Side-chain requirements for a nanobody against a bacterial CBS domain-containing protein

A protein surface that mixes aliphatic side chains with polar and charged groups poses a double problem: a binder must cover the nonpolar patches while compensating any polar group it cuts off from water. The site considered here, on a bacterial CBS domain-containing protein, is such a surface, and the binder is a nanobody (VHH). All structures and effects on binding are computed rather than measured.

Target sequence: MKTVRDVLNATGNEIISIAPHATVFEALRLLARKNVGAVLVMEGDRLVGIMSERDYARKVIMRGKSSKDTPVREIMTSQVLVVTPGSSLEDCMALMADKNIRHLPVVKEGEVSGVISIRDVVKALVAEKRRG

Starting nanobody: EVQLVESGGGLVQPGGSLTLSCAASGSISRIYLIAWYRQAPGKKRELVAGIYSDGSTNYMDSVKGRFTISRDNAKNSVYLQMNSLRAEDTAVYYCAALKPLSPGSTGYYFYWGQGTLVTVSS

Predicted structure:
């Protein structure tokens, strides 16, 4: 059975993060540069939130705000659900579907180990089915 | 790390009762929420009932009045008493837990149990 650790090992575990006082504009540049859909919001090494392109569309664009004037903490998801490297992919899919979320931070012993996306999980589950 | 083990599932007739148990490794006093979810064939996993660290509870509408969630901190266990069972209650039932990353944290570890099957059939 594949786990989150297996996916991170295959896709890499670079931590892409930004401070809560940084602007949404800075976060969007980071998302574009790293070709990812979400960025972790951290104060030092403490995970305090996650910000996605969905947050930008819904909370900045649709509300007529300026991304250059809006801090990330204002629009981020601050009640972050996380998984561990040992979590199964099926459990991650169930959580993502239940909570209507597309990205999960991976945390081991209080330290951020990476982020997985629904795309990563789906690809890994499809590959598992073709073998079995 | 928290490990959750469900038990108490089985075959029961409509109108019958079952008690599900969820045993947790480690103290459940540090866990913010313990909840029961269920997943019927071809459907998404859905929240059934939850119990918070302060003892408050919540239930999905279709089980309210029929199901009761309770906790026993001394046994590190949470129970789901299911009465007046119906065919639509047939599902695999999963225990889940939310544990804060640290005291006062707004982030939570999410843990699933392995599931226990409940079949309500004549």

Numbering is sequential along each chain and follows no antibody scheme. Each variant is made from, and compared with, the best design so far, initially the starting nanobody. Replacements lie in the binder's CDR3 loop unless otherwise stated.

The first variant combines L101M, Y108F and Y109E. The starting design cannot be placed reliably on the target, so its residues have no assignable contacts. Predicted affinity decreases following these replacements. The variant's placement is also uncertain, leaving the loss unexplained.

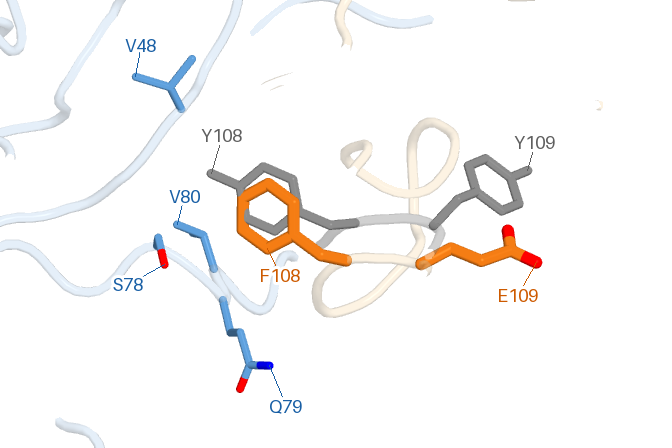
Y108F and Y109E are shown with target V48, S78, Q79 and V80, with old side chains in gray, new ones in orange and target residues in blue. In every panel, a dashed line is a polar contact in that particular model; the text counts only contacts that most of the models share.

Consider next L101W with Y109I, which adds a ring at one position and removes one at the other. The pair hurts predicted binding, and no dependable structure shows why.

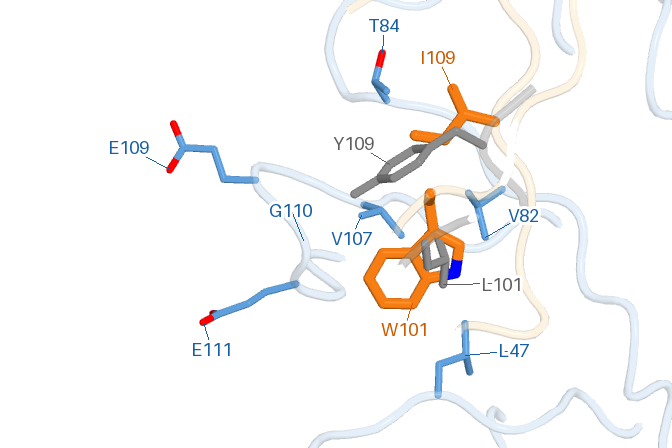
L101W and Y109I are shown with target L47, V82, T84 and V107.

G107Y and F110W introduce two large aromatic side chains. Relative to the starting design, they make the nanobody a poorer predicted binder. Its position on the target remains unresolved.

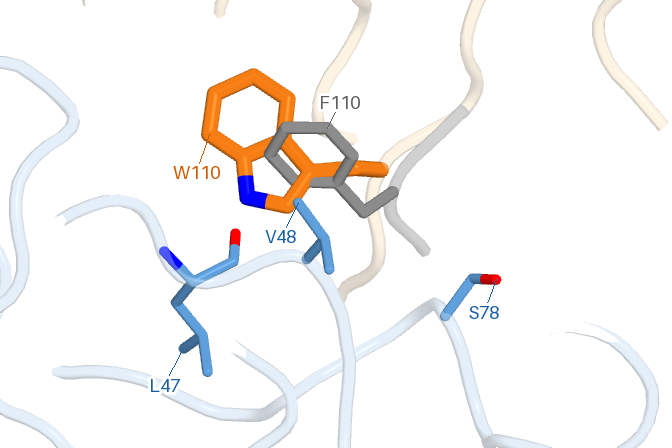
F110W is shown with target L47, V48 and S78.

The fourth variant introduces a charge with L98D, adds a ring with L101F and removes a methyl group with T106S. As a result, computed affinity decreases, again without interpretable contacts.

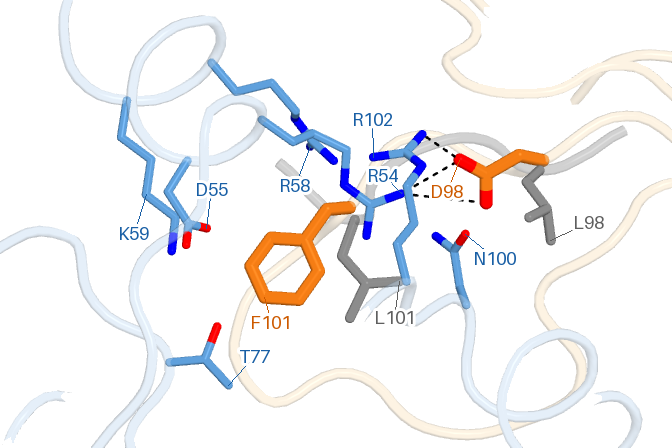
L98D and L101F are shown with target R54, D55, R58 and R102.

G107V and F110Y add a branched side chain and a hydroxyl, respectively. Once both are in the sequence, affinity is expected to be lower. No reliable binding geometry emerges.

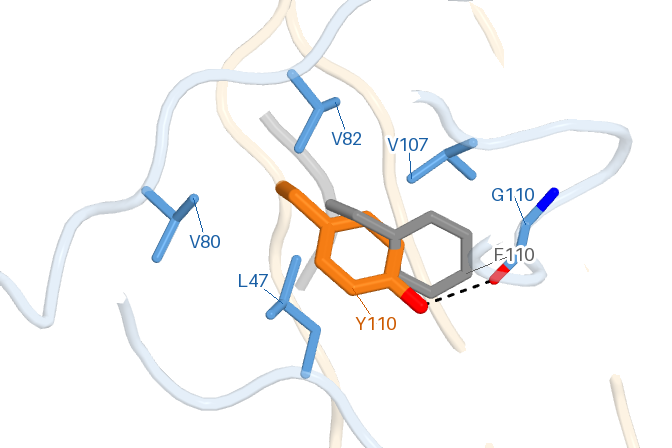
F110Y is shown with target L47, V80, V82 and V107.

T106Q, G107K and F110Y together make the loop more polar. In this variant, modelled recognition of the target is poorer and the contacts are uncertain, so the starting design is retained.

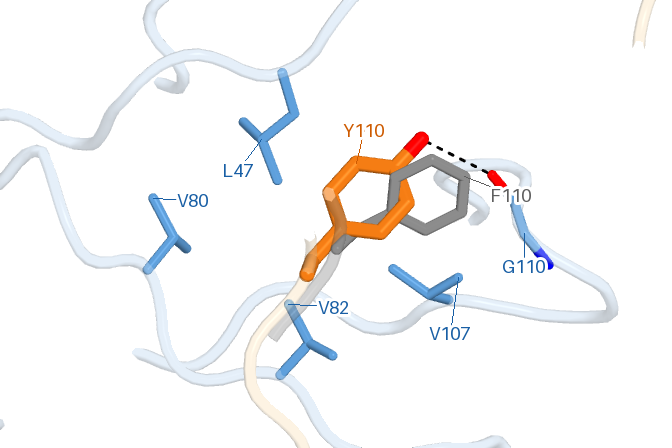
F110Y is shown with target L47, V80, V82 and G110.

The seventh variant joins G107V to Y108F and Y111F, filling out the glycine and removing two hydroxyls. Predicted affinity increases greatly, and all three replacements are carried forward. The complex is now well defined. Binder V107 rests against target L47 and V80, binder F108 forms backbone-to-backbone hydrogen bonds with target V80 and V82, and binder F111 only grazes target T84.

The loop thus pairs with a target strand. Valine favors an extended backbone more than glycine does, so it may steady this pairing while covering nonpolar surface. Yet the same valine gives no predicted gain alongside F110Y, and none of the three replacements can be credited alone.

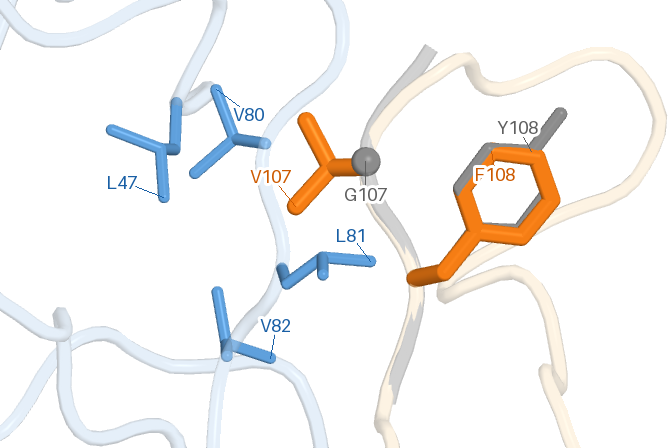
G107V and Y108F are shown with target L47, V80, L81 and V82.

Consider now L98N, T106H and F108M. In the best design so far, binder L98 lies against target L81, while binder F108 pairs with the strand. Binder T106 hydrogen-bonds to the backbone of target S78, touches target Q79 and pairs its own backbone with target V80. The combination hurts predicted binding severely. The nanobody no longer has a dependable placement, perhaps because several supports of the pairing change at once.

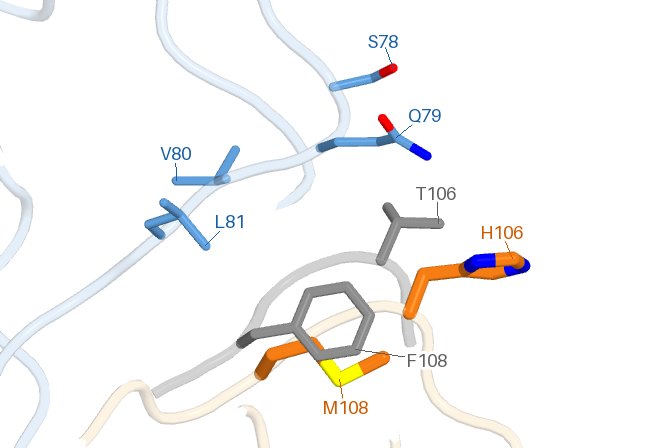
T106H and F108M are shown with target S78, Q79, V80 and L81.

T106S, F108Y and F110L alter two of the same strand-pairing residues and also binder F110, which contacts target L81 and L95 and bonds through its backbone to target V82. Relative to the best design so far, this is a far poorer predicted binder. Its contacts cannot be assigned. Although the changes are chemically modest, the pairing may depend on side-chain shape as well as on backbone groups.

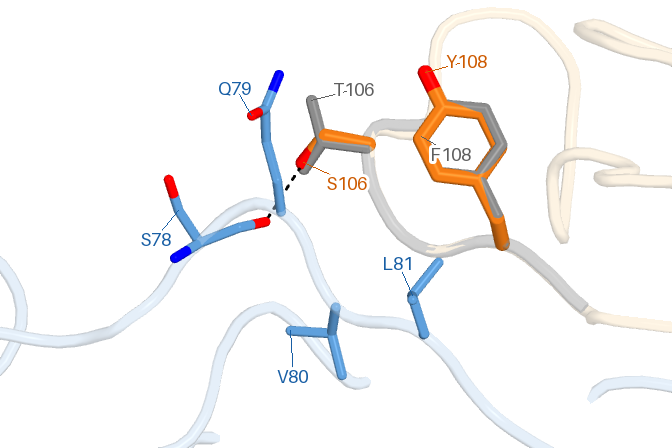
T106S and F108Y are shown with target S78, Q79, V80 and L81.

The next variant carries V107I and Y109Q. Binder V107 covers target L47 and V80, while binder Y109 lies across target V82, T84 and V107 and hydrogen-bonds to the backbone of target G110. As a result of the pair, computed affinity falls sharply. The isoleucine additionally reaches target V48 and V82, but the glutamine keeps only target V82. The nanobody also shifts, and its F110 leaves target L81. Loss of the tyrosine's broad contact, crowding by the isoleucine, or both could be responsible.

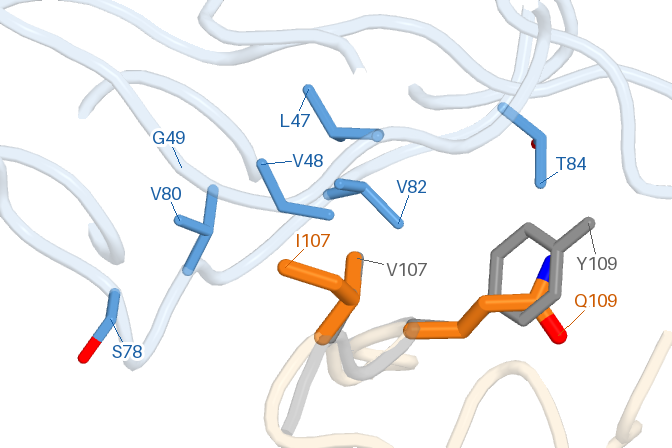
V107I and Y109Q are shown with target L47, V48, V80, V82 and T84.

T106N and F110M replace the threonine bonded to target S78 and the ring lying against target L81 and L95. With both in the sequence, affinity is expected to be much lower. The backbone pairing survives at both positions, but the asparagine lacks the bond to target S78, and the methionine touches target L95 without reaching L81. Elsewhere, binder R45 gains contact with target A94, and binder L101 loses target V107. Backbone pairing alone therefore appears insufficient.

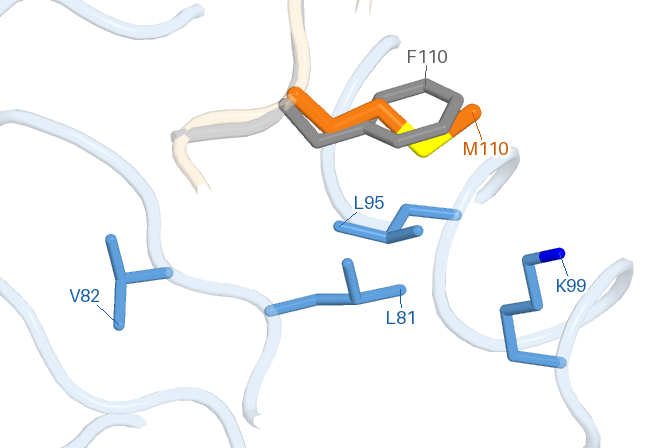
F110M is shown with target L81, V82, L95 and K99.

L101V shortens the leucine that touches target V107, and F110H puts a smaller, more polar ring in place of the one against target L81 and L95. In this variant, modelled recognition is better, and both replacements are carried forward. Binder V101 only brushes target V82 and V107. Binder H110 keeps the backbone bond to target V82 and the contact with target L95, but not that with L81, and binder framework residue Y37 loses its hydrogen bond to target K99. These contacts do not explain the gain. Histidine may suit the partly charged surroundings of the target helix, but its effect cannot be separated from that of L101V.

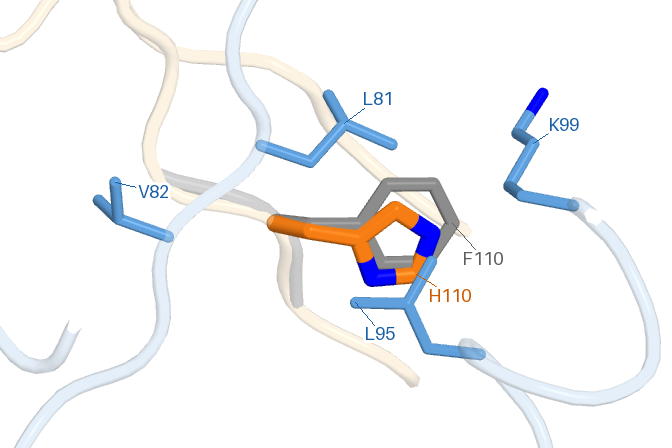
F110H is shown with target L81, V82, L95 and K99.

T106K, V107F and H110F change the threonine bonded to target S78, the valine now touching target L47, V80 and V82, and the histidine beside target L95. Predicted affinity decreases greatly against the best design so far. The lysine loses the bond to target S78, while binder F107 adds target V48 and G49 and binder F110 regains target L81. Binder Y37 switches its hydrogen bond from target D98 to K99. As with isoleucine, a larger residue at binder position 107 touches more of the target within a poorer design. The missing bond to target S78, shared with the T106N variant, is another plausible cause.

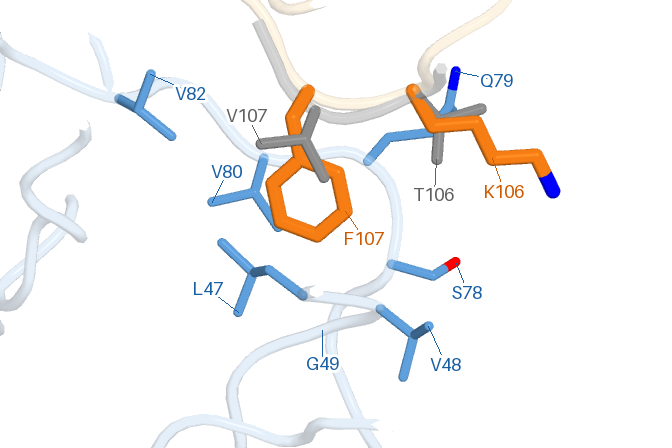
T106K and V107F are shown with target L47, V48, S78, Q79 and V80.

Consider R30S, in CDR1, together with F108Y and H110P. Binder R30 has no persistent target contact, whereas binder F108 and H110 pair with the strand and touch target L81 and L95, respectively. The set hurts predicted binding severely, and no reliable placement remains. Proline lacks an amide hydrogen and restricts the backbone, so it could disrupt the pairing, although the other replacements may contribute.

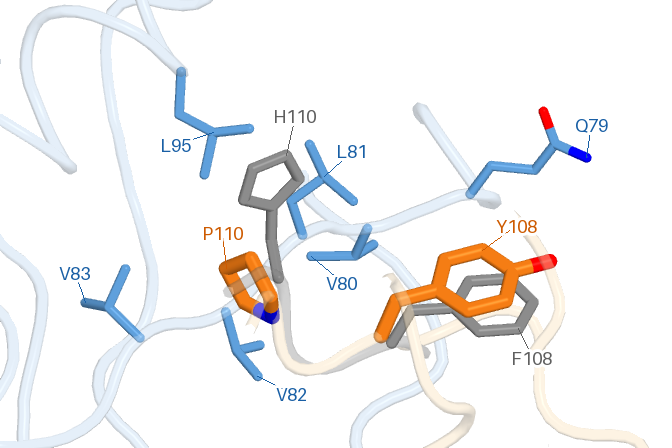
F108Y and H110P are shown with target V80, L81, V82 and L95.

V107K and H110R put long cationic side chains in place of the valine on target L47, V80 and V82 and the histidine on target L95. They make the nanobody a far poorer predicted binder than the best design so far. The new contacts cannot be determined, but the cost of burying charge against aliphatic surface is a likely reason.

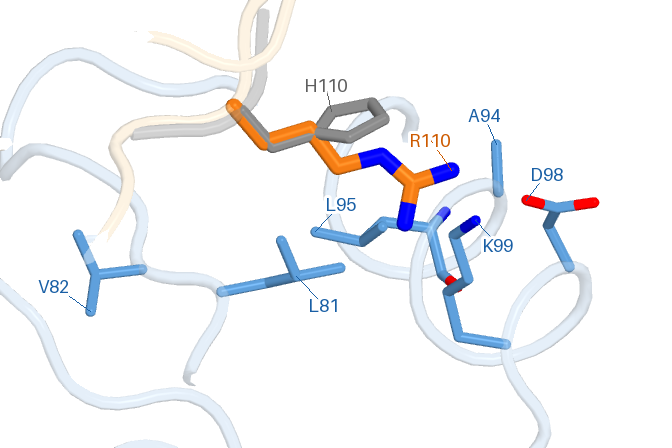
H110R is shown with target L81, V82, L95, D98 and K99.

The best design overall is the twelfth variant, which differs from the start by L101V, G107V, Y108F, F110H and Y111F. It is predicted to bind far better than the starting nanobody, through an interface modelled with confidence.

Final nanobody: EVQLVESGGGLVQPGGSLTLSCAASGSISRIYLIAWYRQAPGKKRELVAGIYSDGSTNYMDSVKGRFTISRDNAKNSVYLQMNSLRAEDTAVYYCAALKPVSPGSTVFYHFWGQGTLVTVSS

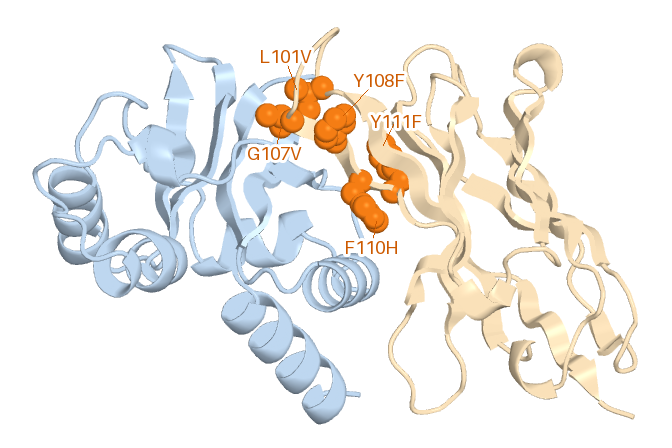
The final complex is shown with the target in pale blue, the binder in pale orange and the side chains that differ from the start as orange spheres.

The predictions favor a binder whose CDR3 residues 106 to 110 run along target V80 to V82, joined backbone to backbone. Within this binder segment, they favor threonine at 106 to reach the backbone of target S78, a compact valine at 107 over target L47, V80 and V82, and phenylalanine at 108 against target L81. Tyrosine at 109 supplies broad packing and a hydrogen bond to target G110, and a modest ring at 110 meets target L95, with histidine preferred when accompanied by binder V101. Around this core, binder L98 covers target L81, and binder framework residues E1, Y37 and W112 hydrogen-bond to target T84, D98 and the backbone of D91, respectively.

The predictions disfavor combinations that replace binder T106 or Y109, put bulk or charge at 107, use tyrosine or methionine at 108, or place proline, arginine, leucine or methionine at 110. Since every variant changes several residues, these preferences are inferred from combinations. Together they point to intact backbone pairing with closely fitting side chains as a better guide than added contact alone.